The starting design is an antibody Fv modelled against a Nif11 domain-containing protein from Synechococcus elongatus. Its light-chain CDR-L1 and CDR-L3 loops lie across a largely helical surface, while the heavy chain meets the end of a helix and the loop that follows. Every judgment of binding here, like every structure, comes from computation rather than experiment.

Target sequence: MSQEQECRFVERVLNARLRQVGQQISAAEVESLLALSEIQRLIQMGYQFCDRLQQFASSQQRPPLDCLGEVALSCGMPADLGIAAYETLTAPRPHSIP

Starting design: VH: QLQLQESGPGLVKPSETLTLTCTVSGGSISDDDDYWVWIRQPPGKGLEWIGHIHNSGRASYNPSLKSRVTVSVDTSKNQFSLKLNSVAATDTALYYCARTEGIGGNKDLGIWGQGTLVTVSS VL: QSALTQPASVSGSPGQSITISCTGTSSPLDIPIKVSWYQQHPGKAPELMIYKDENRPSGVSDRFSGSKSGNTASLTISGLQAEDEADYYCSSVSFFNQYVFGGGTKLTVL

Backbone model:
Amino acid sequence: MSQEQECRFVERVLNARLRQVGQQISAAEVESLLALSEIQRLIQMGYQFCDRLQQFASSQQRPPLDCLGEVALSCGMPADLGIAAYETLTAPRPHSIP
Amino acid sequence: QLQLQESGPGLVKPSETLTLTCTVSGGSISDDDDYWVWIRQPPGKGLEWIGHIHNSGRASYNPSLKSRVTVSVDTSKNQFSLKLNSVAATDTALYYCARTEGIGGNKDLGIWGQGTLVTVSS
Amino acid sequence: QSALTQPASVSGSPGQSITISCTGTSSPLDIPIKVSWYQQHPGKAPELMIYKDENRPSGVSDRFSGSKSGNTASLTISGLQAEDEADYYCSSVSFFNQYVFGGGTKLTVL
Repeated sequence: MSQEQECRFVERVLNARLRQVGQQISAAEVESLLALSEIQRLIQMGYQFCDRLQQFASSQQRPPLDCLGEVALSCGMPADLGIAAYETLTAPRPHSIP
Repeated sequence: QLQLQESGPGLVKPSETLTLTCTVSGGSISDDDDYWVWIRQPPGKGLEWIGHIHNSGRASYNPSLKSRVTVSVDTSKNQFSLKLNSVAATDTALYYCARTEGIGGNKDLGIWGQGTLVTVSS
Repeated sequence: QSALTQPASVSGSPGQSITISCTGTSSPLDIPIKVSWYQQHPGKAPELMIYKDENRPSGVSDRFSGSKSGNTASLTISGLQAEDEADYYCSSVSFFNQYVFGGGTKLTVL
């Protein structure tokens, strides 16, 4: 479950890079990369972004989605990476209401 | 047989604007889903991507040059162009135009012009 | 200060194999992906030799092979010949919408 979300995150991040030159990476190719320490660090950056986003949004009493740009900028992170992390690494629970 | 030919001034004064044109023959930019690319190589140094453009008008640029550079396409003349503002001696280089080529689903730089030397000197 | 690091030069004798490396930075945003390799003879435009890490375009000798392991891509040239003497560049796409070249490697055939 969490590994599937992490694979989806990496796939989105790498495809955002490759789209700029008309290229793409498949899910199978991403799976072959997951053991790499660099890819594991990318995943940890994604989780850390989600934690910071939640903390900042709570401190500002604003929805997390509205804070994405500000938090990405403060982390020195591309906005596309932040969006991918929020959408893939934060699985909503069926009964979790804000 | 698709061919690319760079043209423009060989000498530009500092602080002026460099304009280069790449003329495409043996194919049509308007019918082409590939990217049209500018690359430069300072004398004795390596290759540097400047920017590229799709025939839809969507462009991307090297962040180190983005404030000074524009790439454009003119489908009616079958040309694409580079405009680099406020040039300095460090902009002296051999300038190449290139086109991506879809090989195995990738778009890599498969077709290159011969290059044109631009010297920035007072 | 390319995000892709290559050795400045490599050398080998005719018939030998040599390998040219291309390594990203420690940043996970600089991992080389879909790496291409270009050969450039003096006074000539670069030529695509390898794309998508390990694939050869039509017309490129099977003496040229590409591979990637971790944060490093490699070009291997087997059965070195005099005409292989050239500059070699790797390339990848950075996360910041950059198409990035390595600094280049001069191959000398002794």

Numbering is sequential along each chain.

## Light-chain Q98A/Y99W

What happens when CDR-L3 takes Q98A/Y99W? The mutant outperforms the start in silico and becomes the parent sequence, on which further changes are made. Light-chain Trp99 rests against target Val21, as tyrosine does, and Ala98 grazes that valine, whereas Gln98 has no stable contact. Light-chain Ser94 also gains a backbone hydrogen bond to target Gln20. The larger ring may cover the valine better, but neither change is tested alone.

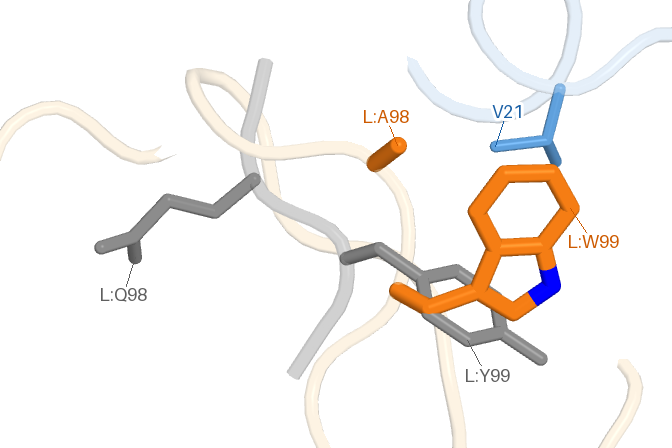
Light-chain Q98A/Y99W beside target Val21, with old side chains gray, new ones orange and target residues blue. Only one of the repeated predictions is pictured each time, with dashes for its possible hydrogen bonds; a bond that most other predictions lack is treated as absent in the text.

## Light-chain I31L

Does I31L in CDR-L1 matter? It outperforms the parent sequence in silico and is carried forward. Both residues lie against target Glu38 and Ile39 and hydrogen-bond through their backbone to target Arg17. The unchanged contacts leave the gain unexplained, though leucine's branching may fit more comfortably.

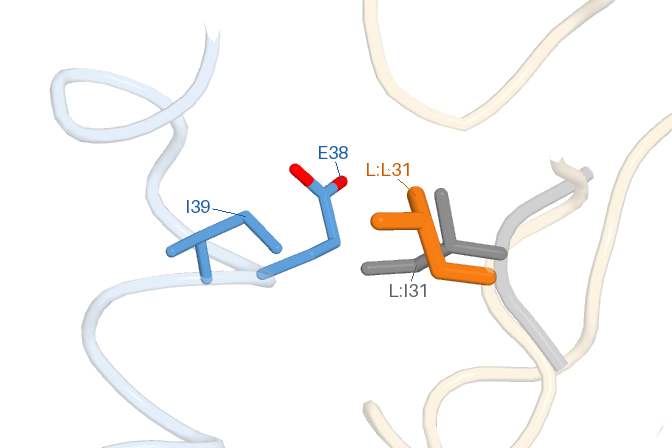
Light-chain I31L with target Glu38 and Ile39.

## Heavy-chain K107F

How does K107F in CDR-H3 fare? In silico it underperforms by a wide margin and is dropped. Lysine sits against target Gly22 and makes a backbone hydrogen bond to Gln23. Phenylalanine leans on target Val21 and Gln23 without that bond, suggesting that the ring shifts the loop.

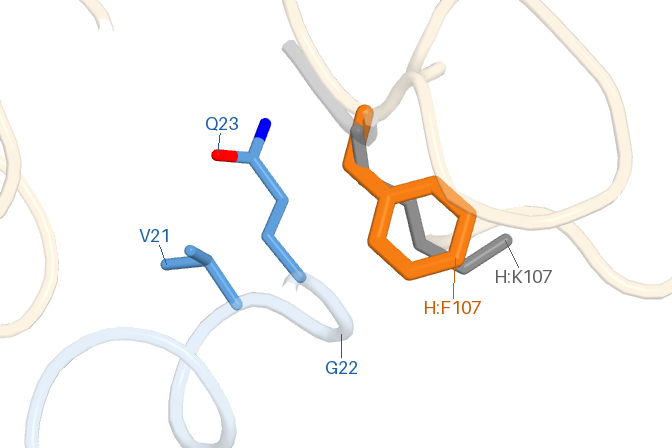
Heavy-chain K107F with target Val21, Gly22 and Gln23.

## Light-chain I33W

What follows from I33W in CDR-L1? The parent sequence far outperforms this mutant in silico and stays. Isoleucine nestles against target Arg17 and Leu18, while the tryptophan mutant cannot be placed reliably. The indole may be too bulky for the space beside this helix.

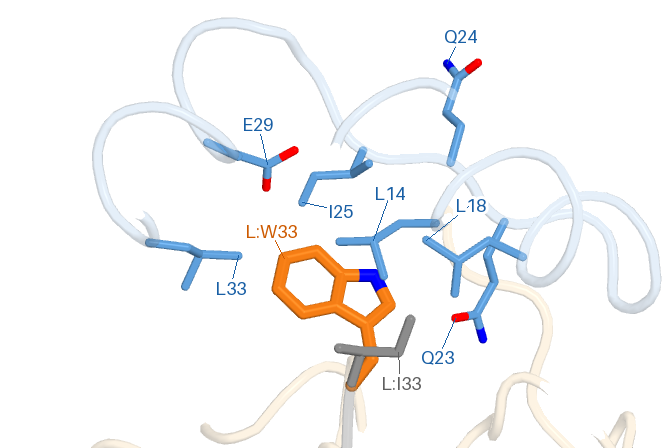
Light-chain I33W among target Leu14, Leu18, Ile25 and Glu29.

## Heavy-chain H52T, light-chain K34A

What does H52T/K34A, spanning CDR-H2 and CDR-L1, do? It underperforms heavily in silico, and neither change is kept. Heavy-chain Thr52 loses histidine's hydrogen bond to the target Gln20 backbone. Light-chain Lys34 contacts target Leu18 and Ile25, bonds to the Gln24 backbone and forms a salt bridge with Glu29; alanine only brushes Leu18 and Gln23. Light-chain Ile33 also leaves target Arg17. Either change could be responsible.

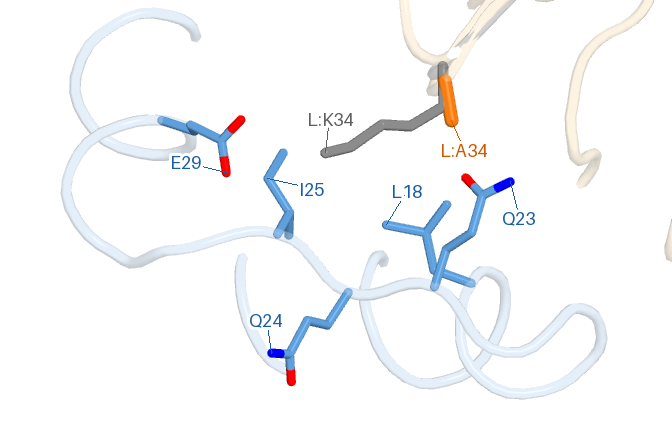
Light-chain K34A with target Leu18, Gln24, Ile25 and Glu29.

## Light-chain P28D

Where does P28D in CDR-L1 rank? Underperforming severely in silico, it is set aside. Proline fits against target Arg41, Leu42 and Met45, but the mutant has no dependable modelled position. Aspartate probably suits this partly nonpolar patch poorly despite the arginine, and lacks proline's rigidity.

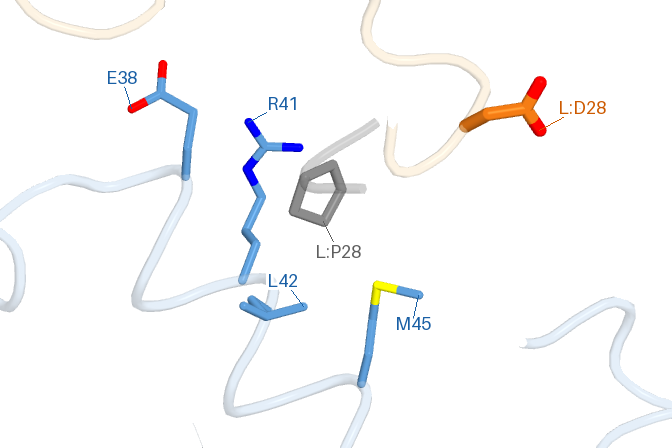
Light-chain P28D, laid onto the parent sequence's pose, near target Arg41, Leu42 and Met45.

## Heavy-chain H52V, light-chain F95T

How does H52V/F95T, in CDR-H2 and CDR-L3, compare? The pair greatly underperforms in silico and is discarded. Heavy-chain Val52 skims target Gln20 without histidine's hydrogen bond. Light-chain Phe95 covers target Val13, Arg17 and Pro78, while the smaller threonine holds only Pro78. Light-chain Asn71 also loses target Glu38, and light-chain Ser94 its bond to Gln20. The cost cannot be assigned to one change.

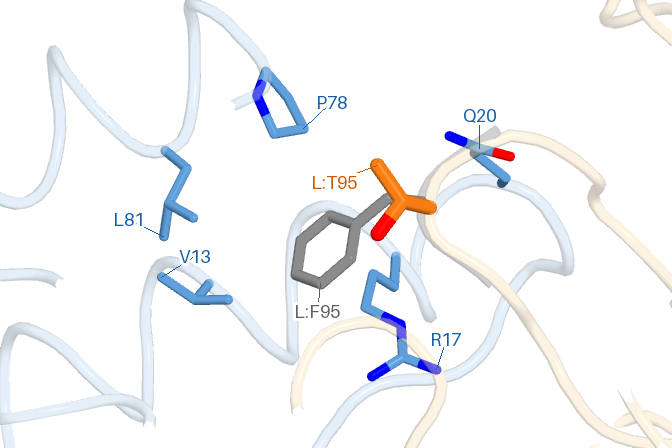
Light-chain F95T with target Val13, Arg17 and Pro78.

## Light-chain S94D

What is the effect of S94D in CDR-L3? The mutant underperforms in silico, so the parent sequence stands. The backbone hydrogen bond to target Gln20 survives, and the contacts offer no explanation. A negative charge may be costly here.

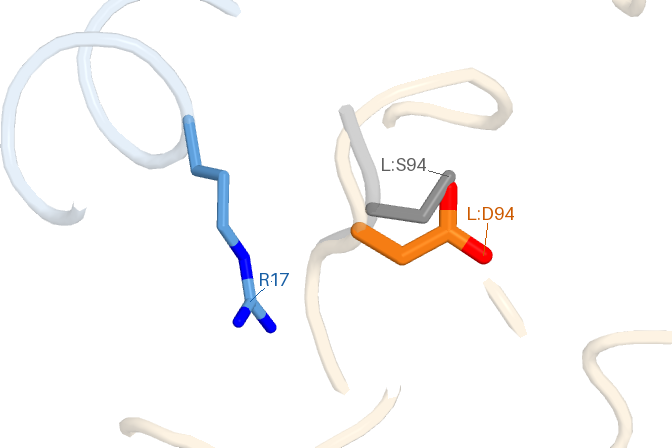
Light-chain S94D near target Arg17.

## Light-chain K34R/F95L

What comes of K34R/F95L, across CDR-L1 and CDR-L3? It roughly matches the parent sequence in silico and is not adopted. Light-chain Arg34 keeps lysine's links to target Leu18, Gln24 and Glu29, losing Ile25 but adding a hydrogen bond to Gln23. Light-chain Leu95 retains only target Arg17, while light-chain Leu29 gains target Leu81. Preserving charge and hydrophobicity may suffice, or opposing effects may cancel.

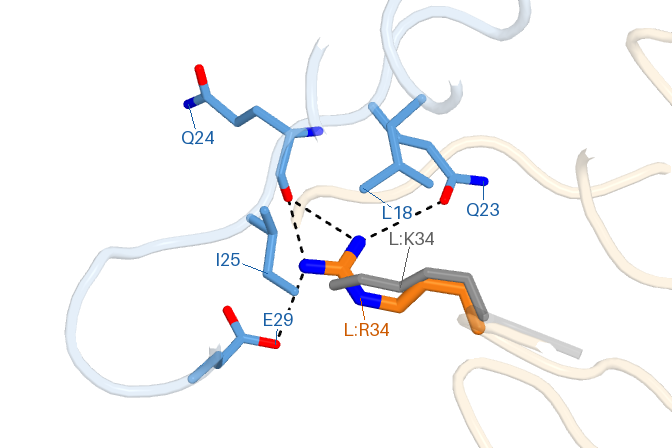
Light-chain K34R with target Leu18, Gln23, Gln24 and Glu29.

## Light-chain S94M

How does S94M in CDR-L3 turn out? In silico, the mutant outperforms the parent sequence and replaces it. Methionine makes the same backbone hydrogen bond to target Gln20 as serine and aspartate. Side-chain identity evidently matters, but the contacts do not show why.

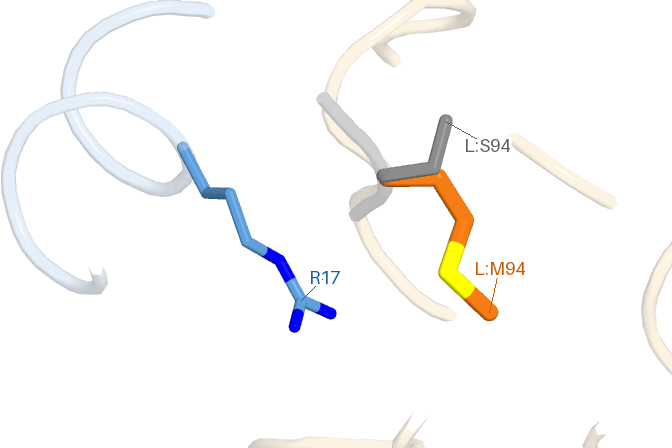
Light-chain S94M near target Arg17.

## Light-chain L29K/M94Q

Does L29K/M94Q, in CDR-L1 and CDR-L3, shift the result? It is about level in silico, and the parent sequence remains. Light-chain Lys29 keeps leucine's contact with target Pro78, loses Met45 and adds a backbone hydrogen bond to Arg17. Light-chain Gln94 preserves the bond to target Gln20, and light-chain Phe95 reaches target Leu81. These gains and losses may balance.

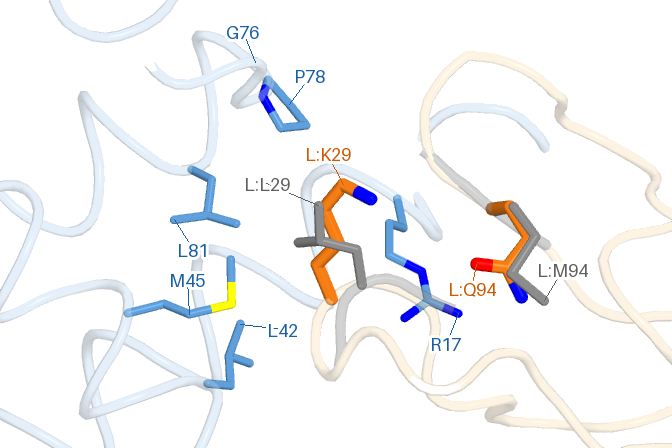
Light-chain L29K/M94Q with target Arg17, Met45, Pro78 and Leu81.

## Light-chain W99D

What does W99D in CDR-L3 bring? It underperforms sharply in silico and is rejected. Tryptophan covers target Val21, whereas aspartate finds no lasting partner. Heavy-chain Lys107 picks up that valine but loses its bond to target Gln23. Heavy-chain Tyr35 leaves target Gly22, and light-chain Met94 loses its bond to target Gln20. An aromatic ring here seems to support neighboring contacts too.

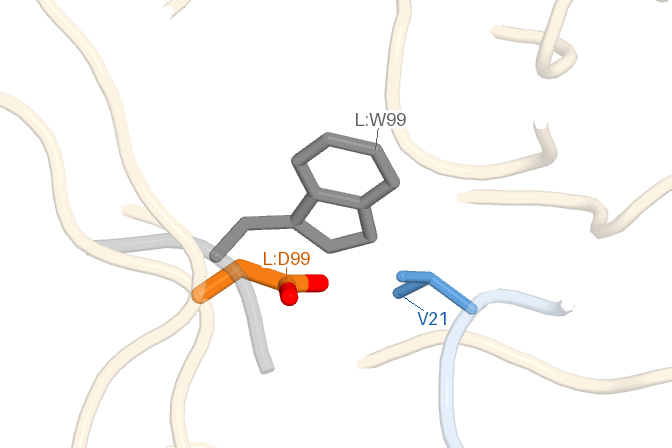
Light-chain W99D beside target Val21.

## Light-chain F96I

How does the design respond to F96I in CDR-L3? The parent sequence outperforms it by far in silico and is retained. Phenylalanine lies on target Pro78; isoleucine only grazes Pro78 and Arg17. Light-chain Leu29 also loses that proline, and heavy-chain Tyr35 loses target Gly22. Aromatic faces stack well on proline, which may be why hydrophobicity alone falls short.

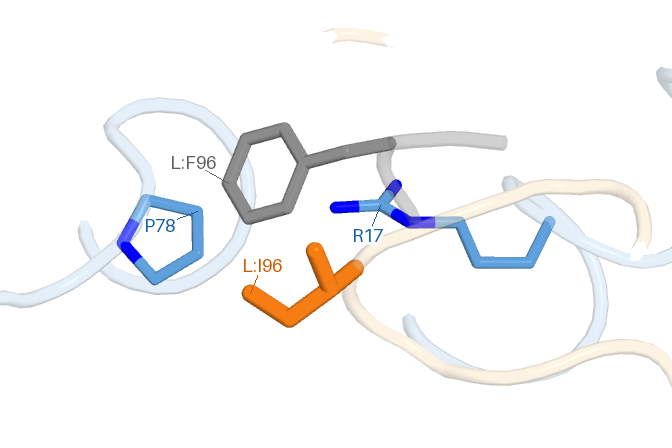
Light-chain F96I with target Arg17 and Pro78.

## Light-chain L31N

What about L31N in CDR-L1? This mutant underperforms greatly in silico and goes no further. Leucine contacts target Glu38 and Ile39 and bonds through its backbone to Arg17, but asparagine yields no trustworthy placement. A polar amide is plausibly a poor partner for nonpolar Ile39.

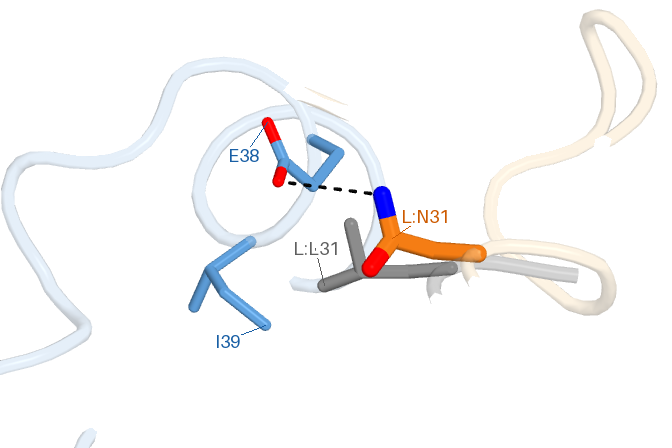
Light-chain L31N with target Glu38 and Ile39.

## Light-chain V93I

Does V93I in CDR-L3 make a difference? It underperforms in silico, so valine stays. Isoleucine keeps the backbone hydrogen bond to target Arg17 and the packing against Arg17, Leu18 and Val21, but loses Gln20. The extra carbon may crowd a snug site.

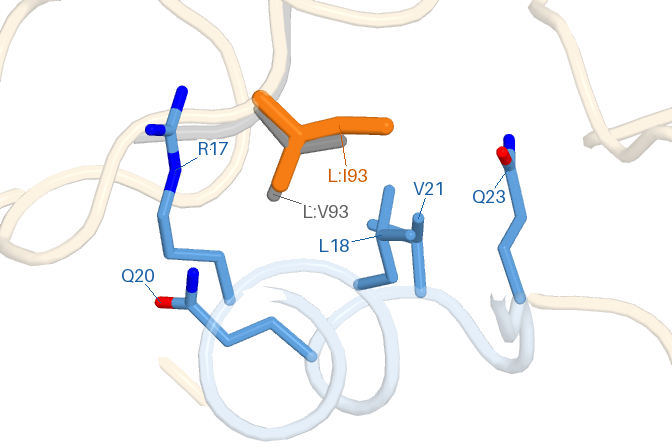
Light-chain V93I with target Arg17, Leu18, Gln20 and Val21.

## Heavy-chain Y35F, light-chain A98Q

Where does Y35F/A98Q, in CDR-H1 and CDR-L3, land? In silico the pair underperforms by a large margin and is not kept. Lacking tyrosine's hydroxyl, heavy-chain Phe35 keeps target Val21 but trades Gly22 for Gln20. Light-chain Gln98 touches target Gln20, as alanine now does, and adds a hydrogen bond to it. An added bond thus guarantees no gain, though neither change can be blamed alone.

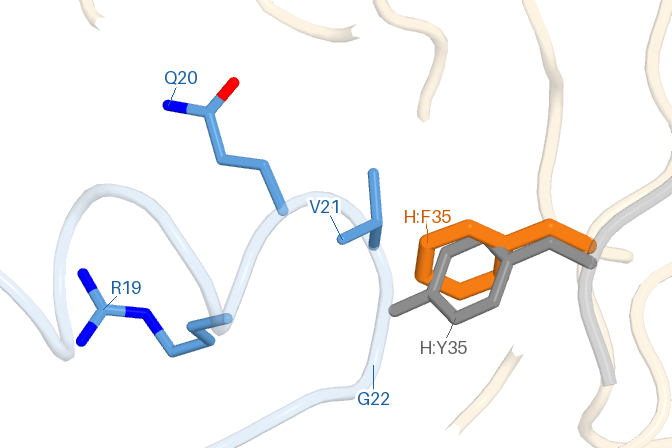
Heavy-chain Y35F with target Gln20, Val21 and Gly22.

## The resulting design

The best design carries light-chain I31L/S94M/Q98A/Y99W. It far outperforms the start in silico, with moderate confidence in its predicted interface.

Final sequence: VH: QLQLQESGPGLVKPSETLTLTCTVSGGSISDDDDYWVWIRQPPGKGLEWIGHIHNSGRASYNPSLKSRVTVSVDTSKNQFSLKLNSVAATDTALYYCARTEGIGGNKDLGIWGQGTLVTVSS VL: QSALTQPASVSGSPGQSITISCTGTSSPLDLPIKVSWYQQHPGKAPELMIYKDENRPSGVSDRFSGSKSGNTASLTISGLQAEDEADYYCSSVMFFNAWVFGGGTKLTVL

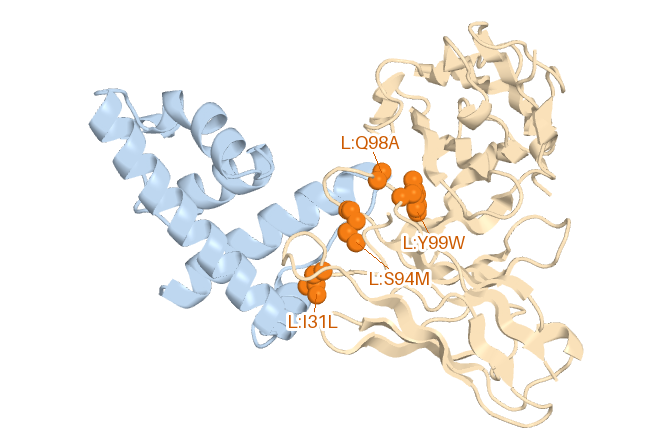
The whole final complex, with the target pale blue, the binder pale orange and side chains that differ from the start as orange spheres.

## What this target wants

In light-chain CDR-L1, the predictions favor nonpolar side chains of modest size against the target's helices: Pro28 on target Leu42 and Met45, Leu31 on target Ile39, and Ile33 on target Leu18. A positive residue at light-chain 34, facing target Glu29, also appears useful.

In light-chain CDR-L3, they favor compact Val93, methionine over serine or aspartate at 94, and aromatic rings at 96 and 99 to cover target Pro78 and Val21. Light-chain Ala98, a hydrophobic residue at light-chain 95, and heavy-chain Tyr35 and His52 have support only from paired changes.

The predictions disfavor aspartate at light-chain 28 or 99, asparagine at 31, added bulk at 33 or 93, and phenylalanine in place of heavy-chain Lys107.